# Minibinder substitutions against a Clostridium Cro/CI regulator

An aspartate flanked by hydrophobic side chains marks the helical binding site on this target, a Cro/CI family transcriptional regulator from Clostridium. The binder is an 82-residue minibinder. All structures here are computed, so every effect on binding is a prediction rather than a measurement.

Target sequence: MSSQFKKNRKNKLIDLRVKNNLSRSYVADKIGTSEDCIARIENSKQKIILDEHAVRLAKVYRVSLDDIYVASIQKSEL

Starting binder: SYKELFEELFKKFKESGDAEFKELIERLKKLGLSEKEKEELFEEMIKSFERLMKLSEGEIPPEEIFMFTLKFYIYKLEEEAQ

At the start, binder S48, R51 and Y73 make polar contacts with that aspartate, target D51. Binder F68 lies against target A54, L65 and Y69, while binder K71 and E59 form salt bridges with target D66 and K59, respectively. Each round applies script-chosen substitutions to the running best. Residues belong to the binder unless marked as the target's.

## Helix 4 and neighboring helix 2

Round 1 tries Y75→H + K76→N, and the predicted interface is far better than that of the starting design. On helix 4, H75 keeps the tyrosine's contact with target I73 and adds target Y69. N76 leaves target K47, which F72 now meets. Separating two lysines may relieve repulsion, though neither substitution is tested alone. Both carry forward.

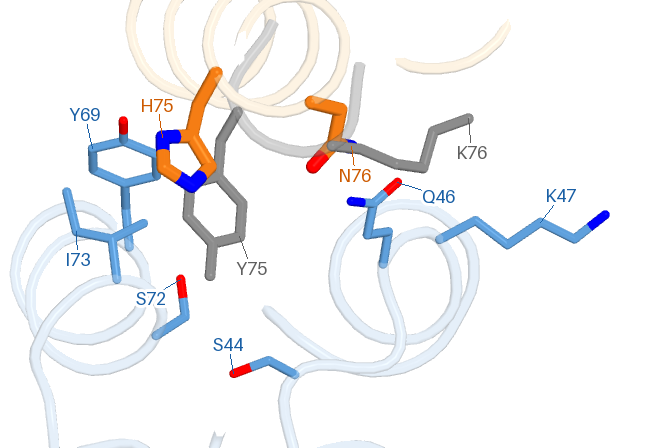
Y75→H + K76→N near target K47, Y69 and I73, with old side chains gray, new ones orange and target residues blue. These views use one predicted model apiece and draw its polar contacts as dashes; some don't hold up in repeat predictions, and the text doesn't count them.

Swapped into the running best in round 2, R27→N + K71→R + N76→R severely impairs predicted binding. Beforehand, R27 on helix 2 grazes target Y69, K71 pairs with target D66, and N76 has no stable partner. The variant cannot be placed reliably, so its contacts offer no explanation.

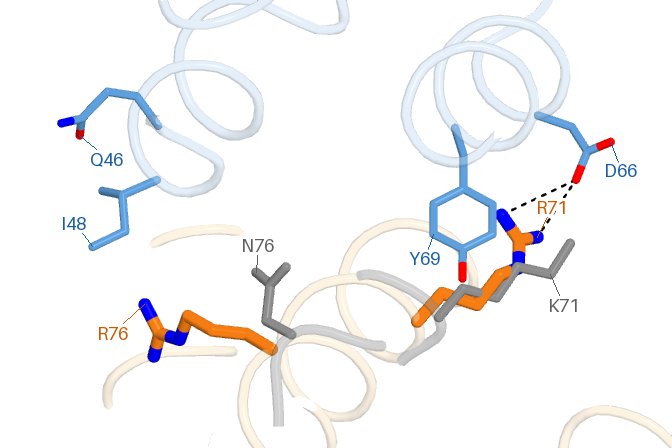
K71→R + N76→R near target Q46, I48, D66 and Y69.

In round 3, the I65→M variant's modeled engagement with the target fades sharply. I65, on helix 4, only brushes target L65. Methionine rests against it, and L52 gains target D51. Added contacts do not explain the loss, although a longer, more flexible side chain may be costly to accommodate.

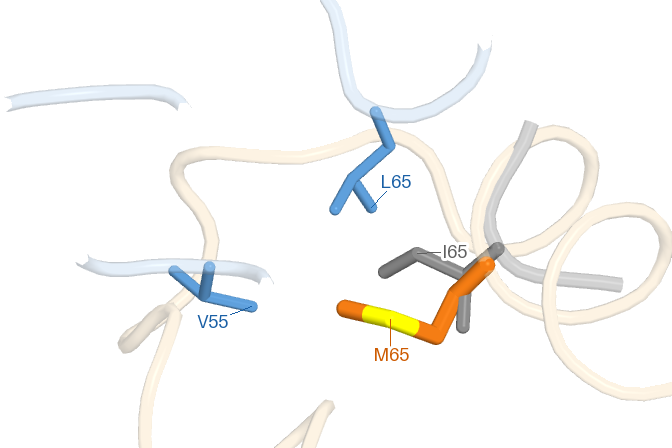
I65→M beside target V55 and L65.

The verdict on K71→A + E80→N in round 4 is greatly reduced predicted binding. No dependable pose emerges. Alanine cannot reproduce lysine's salt bridge to target D66 or its reach along target Y69. Since E80 has no lasting contact, the loss of K71 is the likelier cause.

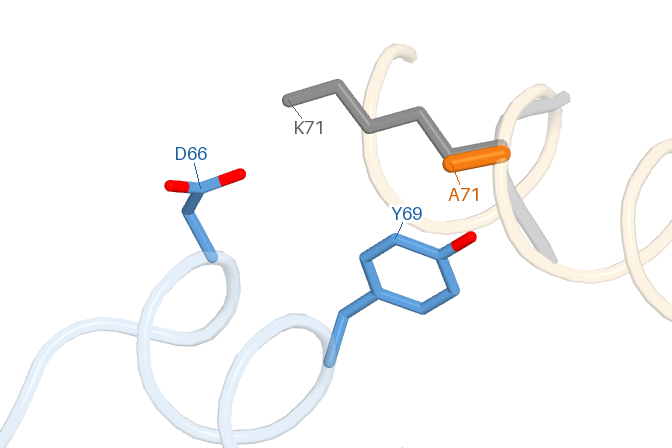
K71→A beside target D66 and Y69.

For R27→N + E80→S in round 5, the computed interface is far worse than that of the running best. Neither new residue holds a contact, and R27's light touch on target Y69 goes. Elsewhere, F72 loses target K47 and H75 loses target I73, which may outweigh new packing by L52 and I60.

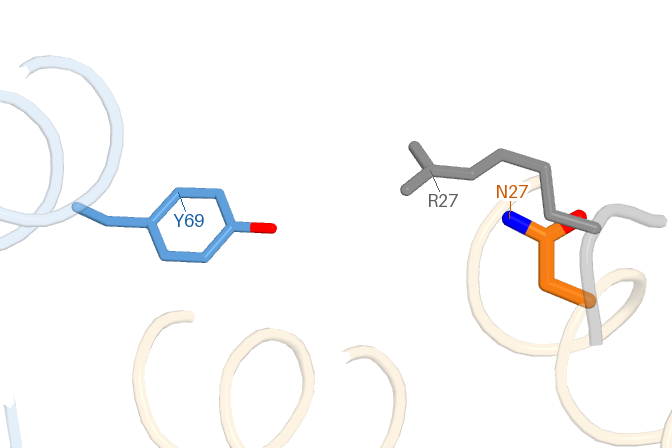
R27→N beside target Y69.

## Around target L50 and D51

In round 6, F72→E boosts predicted binding. Phenylalanine lies against target K47 and L50, whereas glutamate touches target I49 and L50 and hydrogen-bonds to the backbone of target L50 and D51. Backbone amides are good partners for a carboxylate, which may explain why an acid fits so near an aspartate. L52 also gains target E52, and I60 gains target L65. This variant becomes the running best.

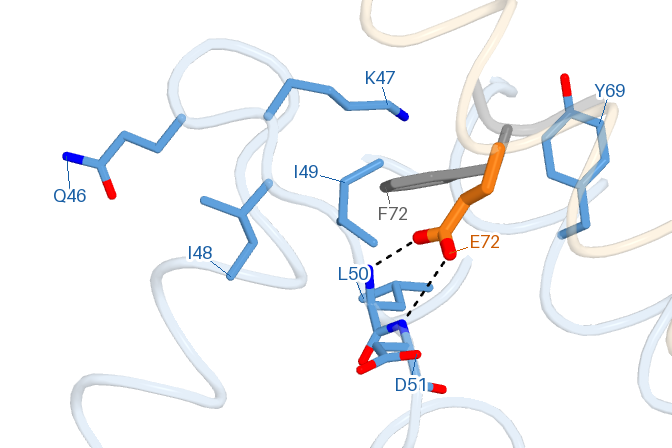
F72→E near target K47, I49, L50 and D51.

With L55→D + I65→V + E72→L in round 7, modeled engagement intensifies. On helix 3, D55 keeps target V55 but gives up leucine's contacts with target E52 and R56. V65 still only skims target L65. L72 trades the backbone hydrogen bonds for packing against target D51, which F68 now also reaches, while L52 loses target E52 and V55. These contacts do not clearly explain the gain, and all three substitutions carry forward as a set.

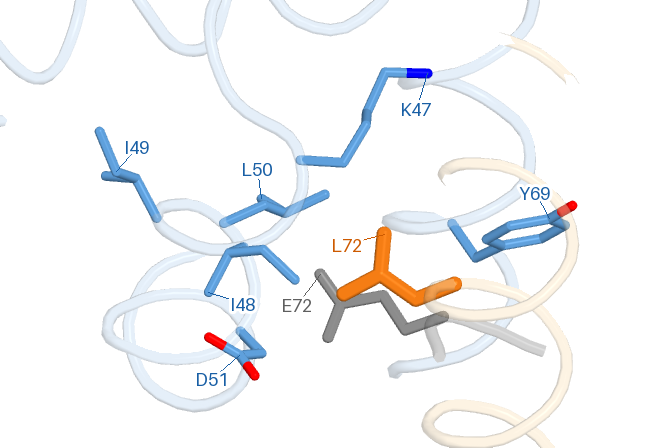
E72→L near target I49, L50 and D51.

## The aromatic face of helix 4

The verdict on Y73→F + H75→Y in round 8 is essentially unchanged predicted binding. F73 stays against target I48 but lacks the hydroxyl that bonds to target D51. Y75 retains target Y69 and I73 and adds target K47. The effects may be small or may cancel, and the running best stays.

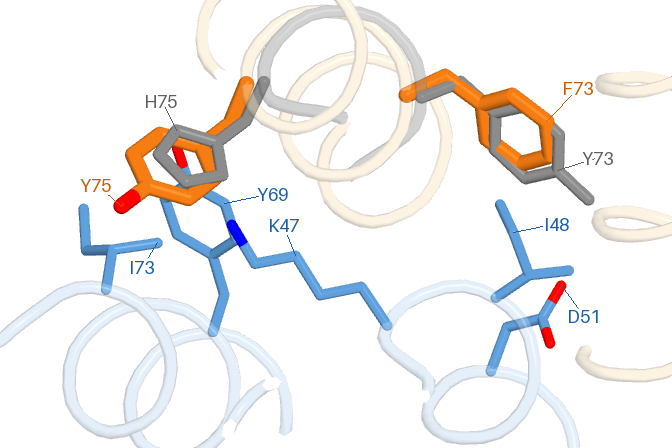
Y73→F + H75→Y near target K47, I48, D51, Y69 and I73.

Round 9 tries S48→Y + F68→V + L72→F, and the predicted interface is worse than that of the running best. Y48 replaces serine's hydrogen bond to target D51 with packing. V68 touches target L65 and D66 but loses target D51, A54 and Y69. F72 reaches target L50, A54 and Y69, perhaps partly filling in for the missing ring. New bonds from D55 and E57 to target K59 do not rescue the set.

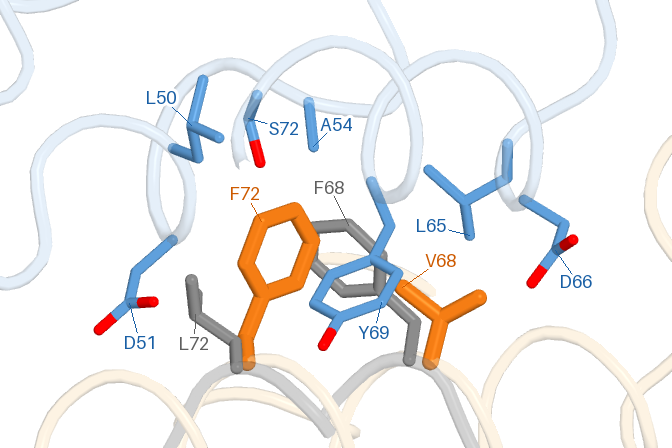
F68→V + L72→F near target L50, A54, L65 and Y69.

Swapped in during round 10, H75→F does not appreciably alter predicted binding. Phenylalanine keeps target I73 and loses target Y69, suggesting that a ring against the isoleucine is enough here. H75 stays.

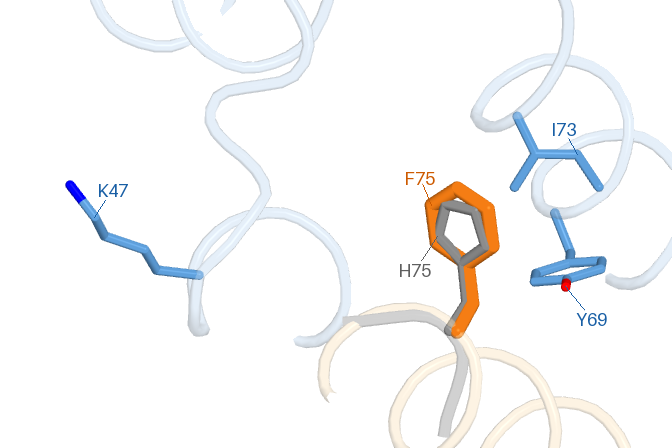
H75→F beside target K47, Y69 and I73.

In round 11, the F68→G + Y73→W variant's computed engagement falls steeply, leaving no trustworthy pose. Glycine removes the ring spanning target D51, A54, L65 and Y69, and it tends to destabilize helices. Tryptophan may also crowd the space Y73 occupies by target I48 and D51.

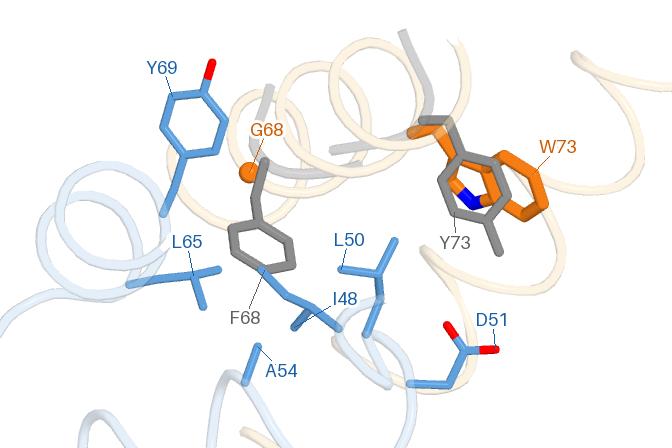
F68→G + Y73→W near target I48, D51, A54, L65 and Y69.

## The charged rim and hydrophobic center

The verdict on D55→E + L72→Q in round 12 is reduced predicted binding. E55 keeps target V55 and adds a salt bridge to target R56. Q72, however, makes only glancing contacts, and positions 68 and 72 both lose their packing against target D51. That loss may cost more than the new charge pair returns.

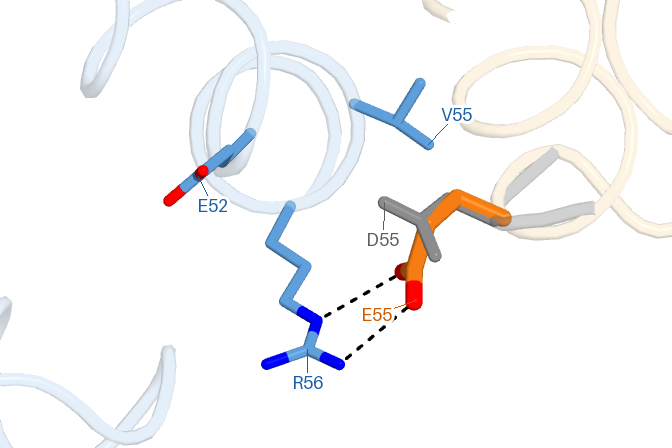
D55→E beside target E52, V55 and R56.

For K71→R + L72→F + N76→E in round 13, the modeled interface is far worse than that of the running best. R71 preserves lysine's partners, and F72 meets target L50 and D51. N76 touches target K47 in the running best, but E76 merely grazes target Q46, and H75 loses target Y69. These modest shifts do not single out a cause.

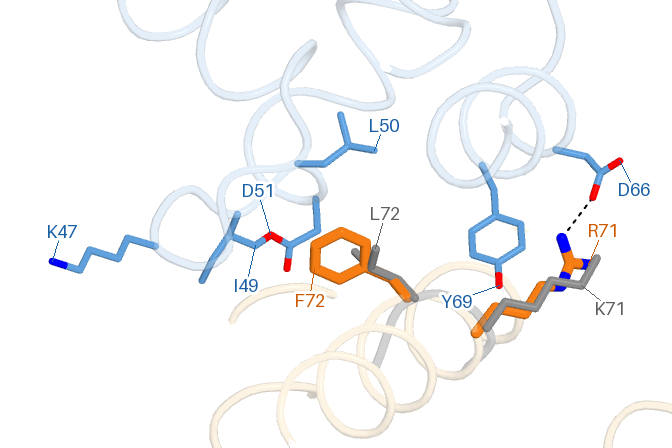
K71→R + L72→F near target L50, D51, D66 and Y69.

In round 14, E57→W + F68→S + Q82→W severely impairs predicted binding, and the model finds no convincing placement. Loop residue E57 had only skimmed target K59, and terminal Q82 had no regular partner. Putting a small polar serine in place of the broadly packed F68 is therefore the most plausible cause.

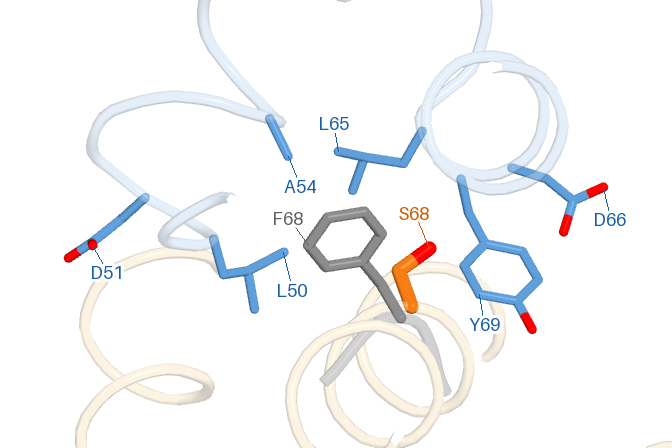
F68→S near target D51, A54, L65 and Y69.

With E57→F + E59→D + F68→L in round 15, expected engagement fades sharply. The pose is again uncertain. A shorter acid at 59 might miss target K59, and leucine might cover less of the hydrophobic patch than phenylalanine, but the three substitutions cannot be separated.

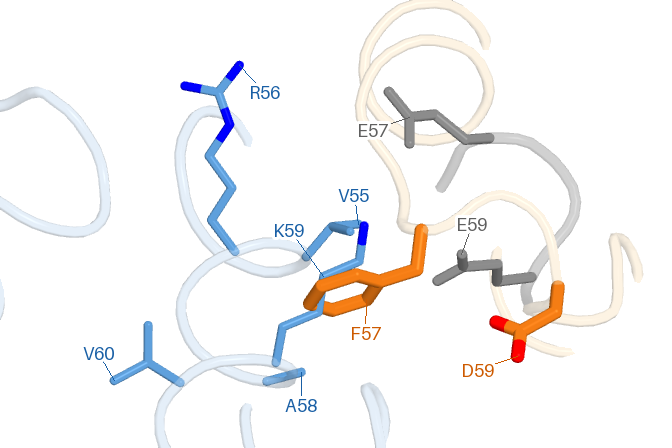
E57→F + E59→D, laid onto the earlier design's pose, near target V55, R56 and K59.

## The polar partners of target D51

The verdict on S48→D + H75→F in round 16 is greatly reduced predicted binding. D48 replaces a hydrogen bond to target D51 with a nearby like charge, and L52 and F68 both lose contact with that aspartate. F75 again keeps only target I73. Because H75→F alone is about neutral, the evidence points to S48→D, probably through repulsion.

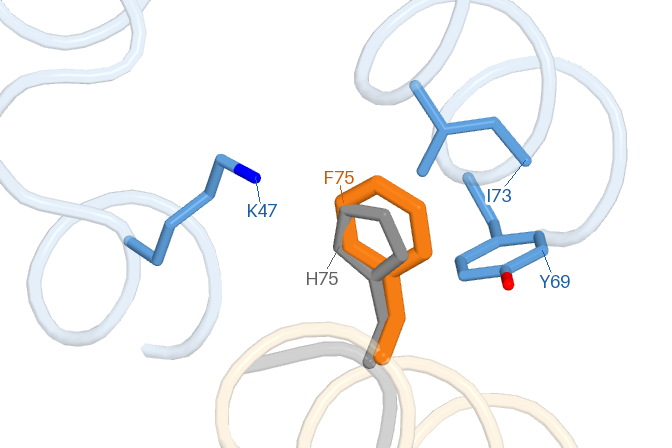
H75→F near target K47, Y69 and I73.

Round 17 tries Y73→M, and the predicted interface is about equal to that of the running best. Methionine gives up the packing against target I48 and the hydrogen bond to target D51, while L72 gains target L50 and Y69. The tyrosine's contacts appear replaceable, though the substitution is not kept.

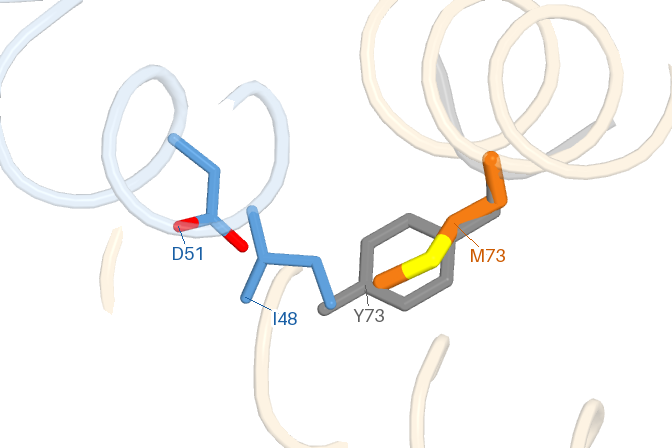
Y73→M beside target I48 and D51.

Swapped in during round 18, R51→M + K71→R + N76→D strongly impairs computed binding. M51 touches target D51 and E52 but cannot form arginine's salt bridge to the aspartate. R71 keeps lysine's contacts, and D76 gains a salt bridge with target K47. Losing the charge at 51 is a plausible cause, but K71→R also appears only in variants that fare much worse.

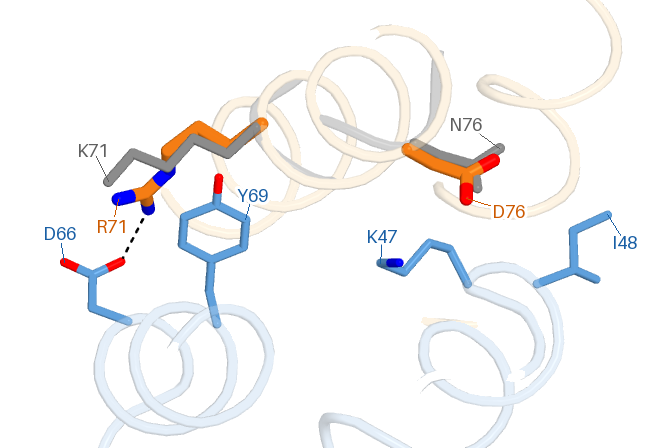
K71→R + N76→D near target K47, I48, D66 and Y69.

## The whole interface

The best design overall comes from round 7 and is predicted to bind far better than the start. Its net substitutions are L55→D + I65→V + F72→L + Y75→H + K76→N.

Final binder: SYKELFEELFKKFKESGDAEFKELIERLKKLGLSEKEKEELFEEMIKSFERLMKDSEGEIPPEEVFMFTLKLYIHNLEEEAQ

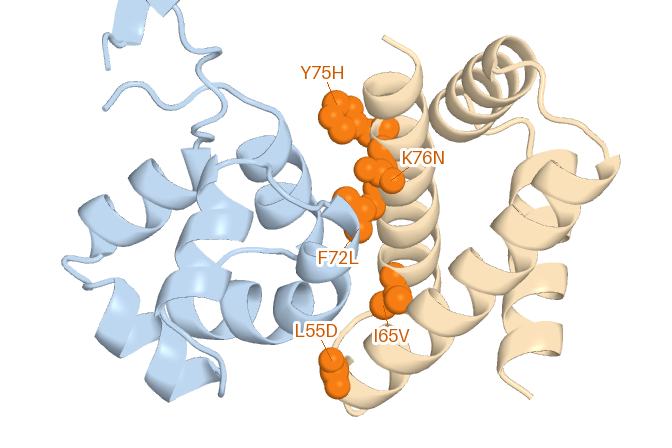
The final complex, with the target pale blue, the binder pale orange and side chains that differ from the start as orange spheres.

The predictions favor a phenylalanine at 68 across target A54, L65 and Y69, bordered by complementary polar groups: a small hydrogen-bonding S48 and a positive R51 for target D51, lysine at 71 for target D66, and glutamate at 59 for target K59. Support for these positions comes from combined substitutions, so their individual weights remain uncertain.

At 72, the models prefer a backbone-binding glutamate to phenylalanine, and they favor leucine when it comes with D55 and V65. Position 73 tolerates other hydrophobic side chains, and 75 accepts several rings against target I73, alongside a neutral N76. The predictions argue against an acid at 48, methionine at 65, a smaller side chain at 68 and replacing K71. Extra salt bridges at the rim do not appear to make up for lost contacts around target D51.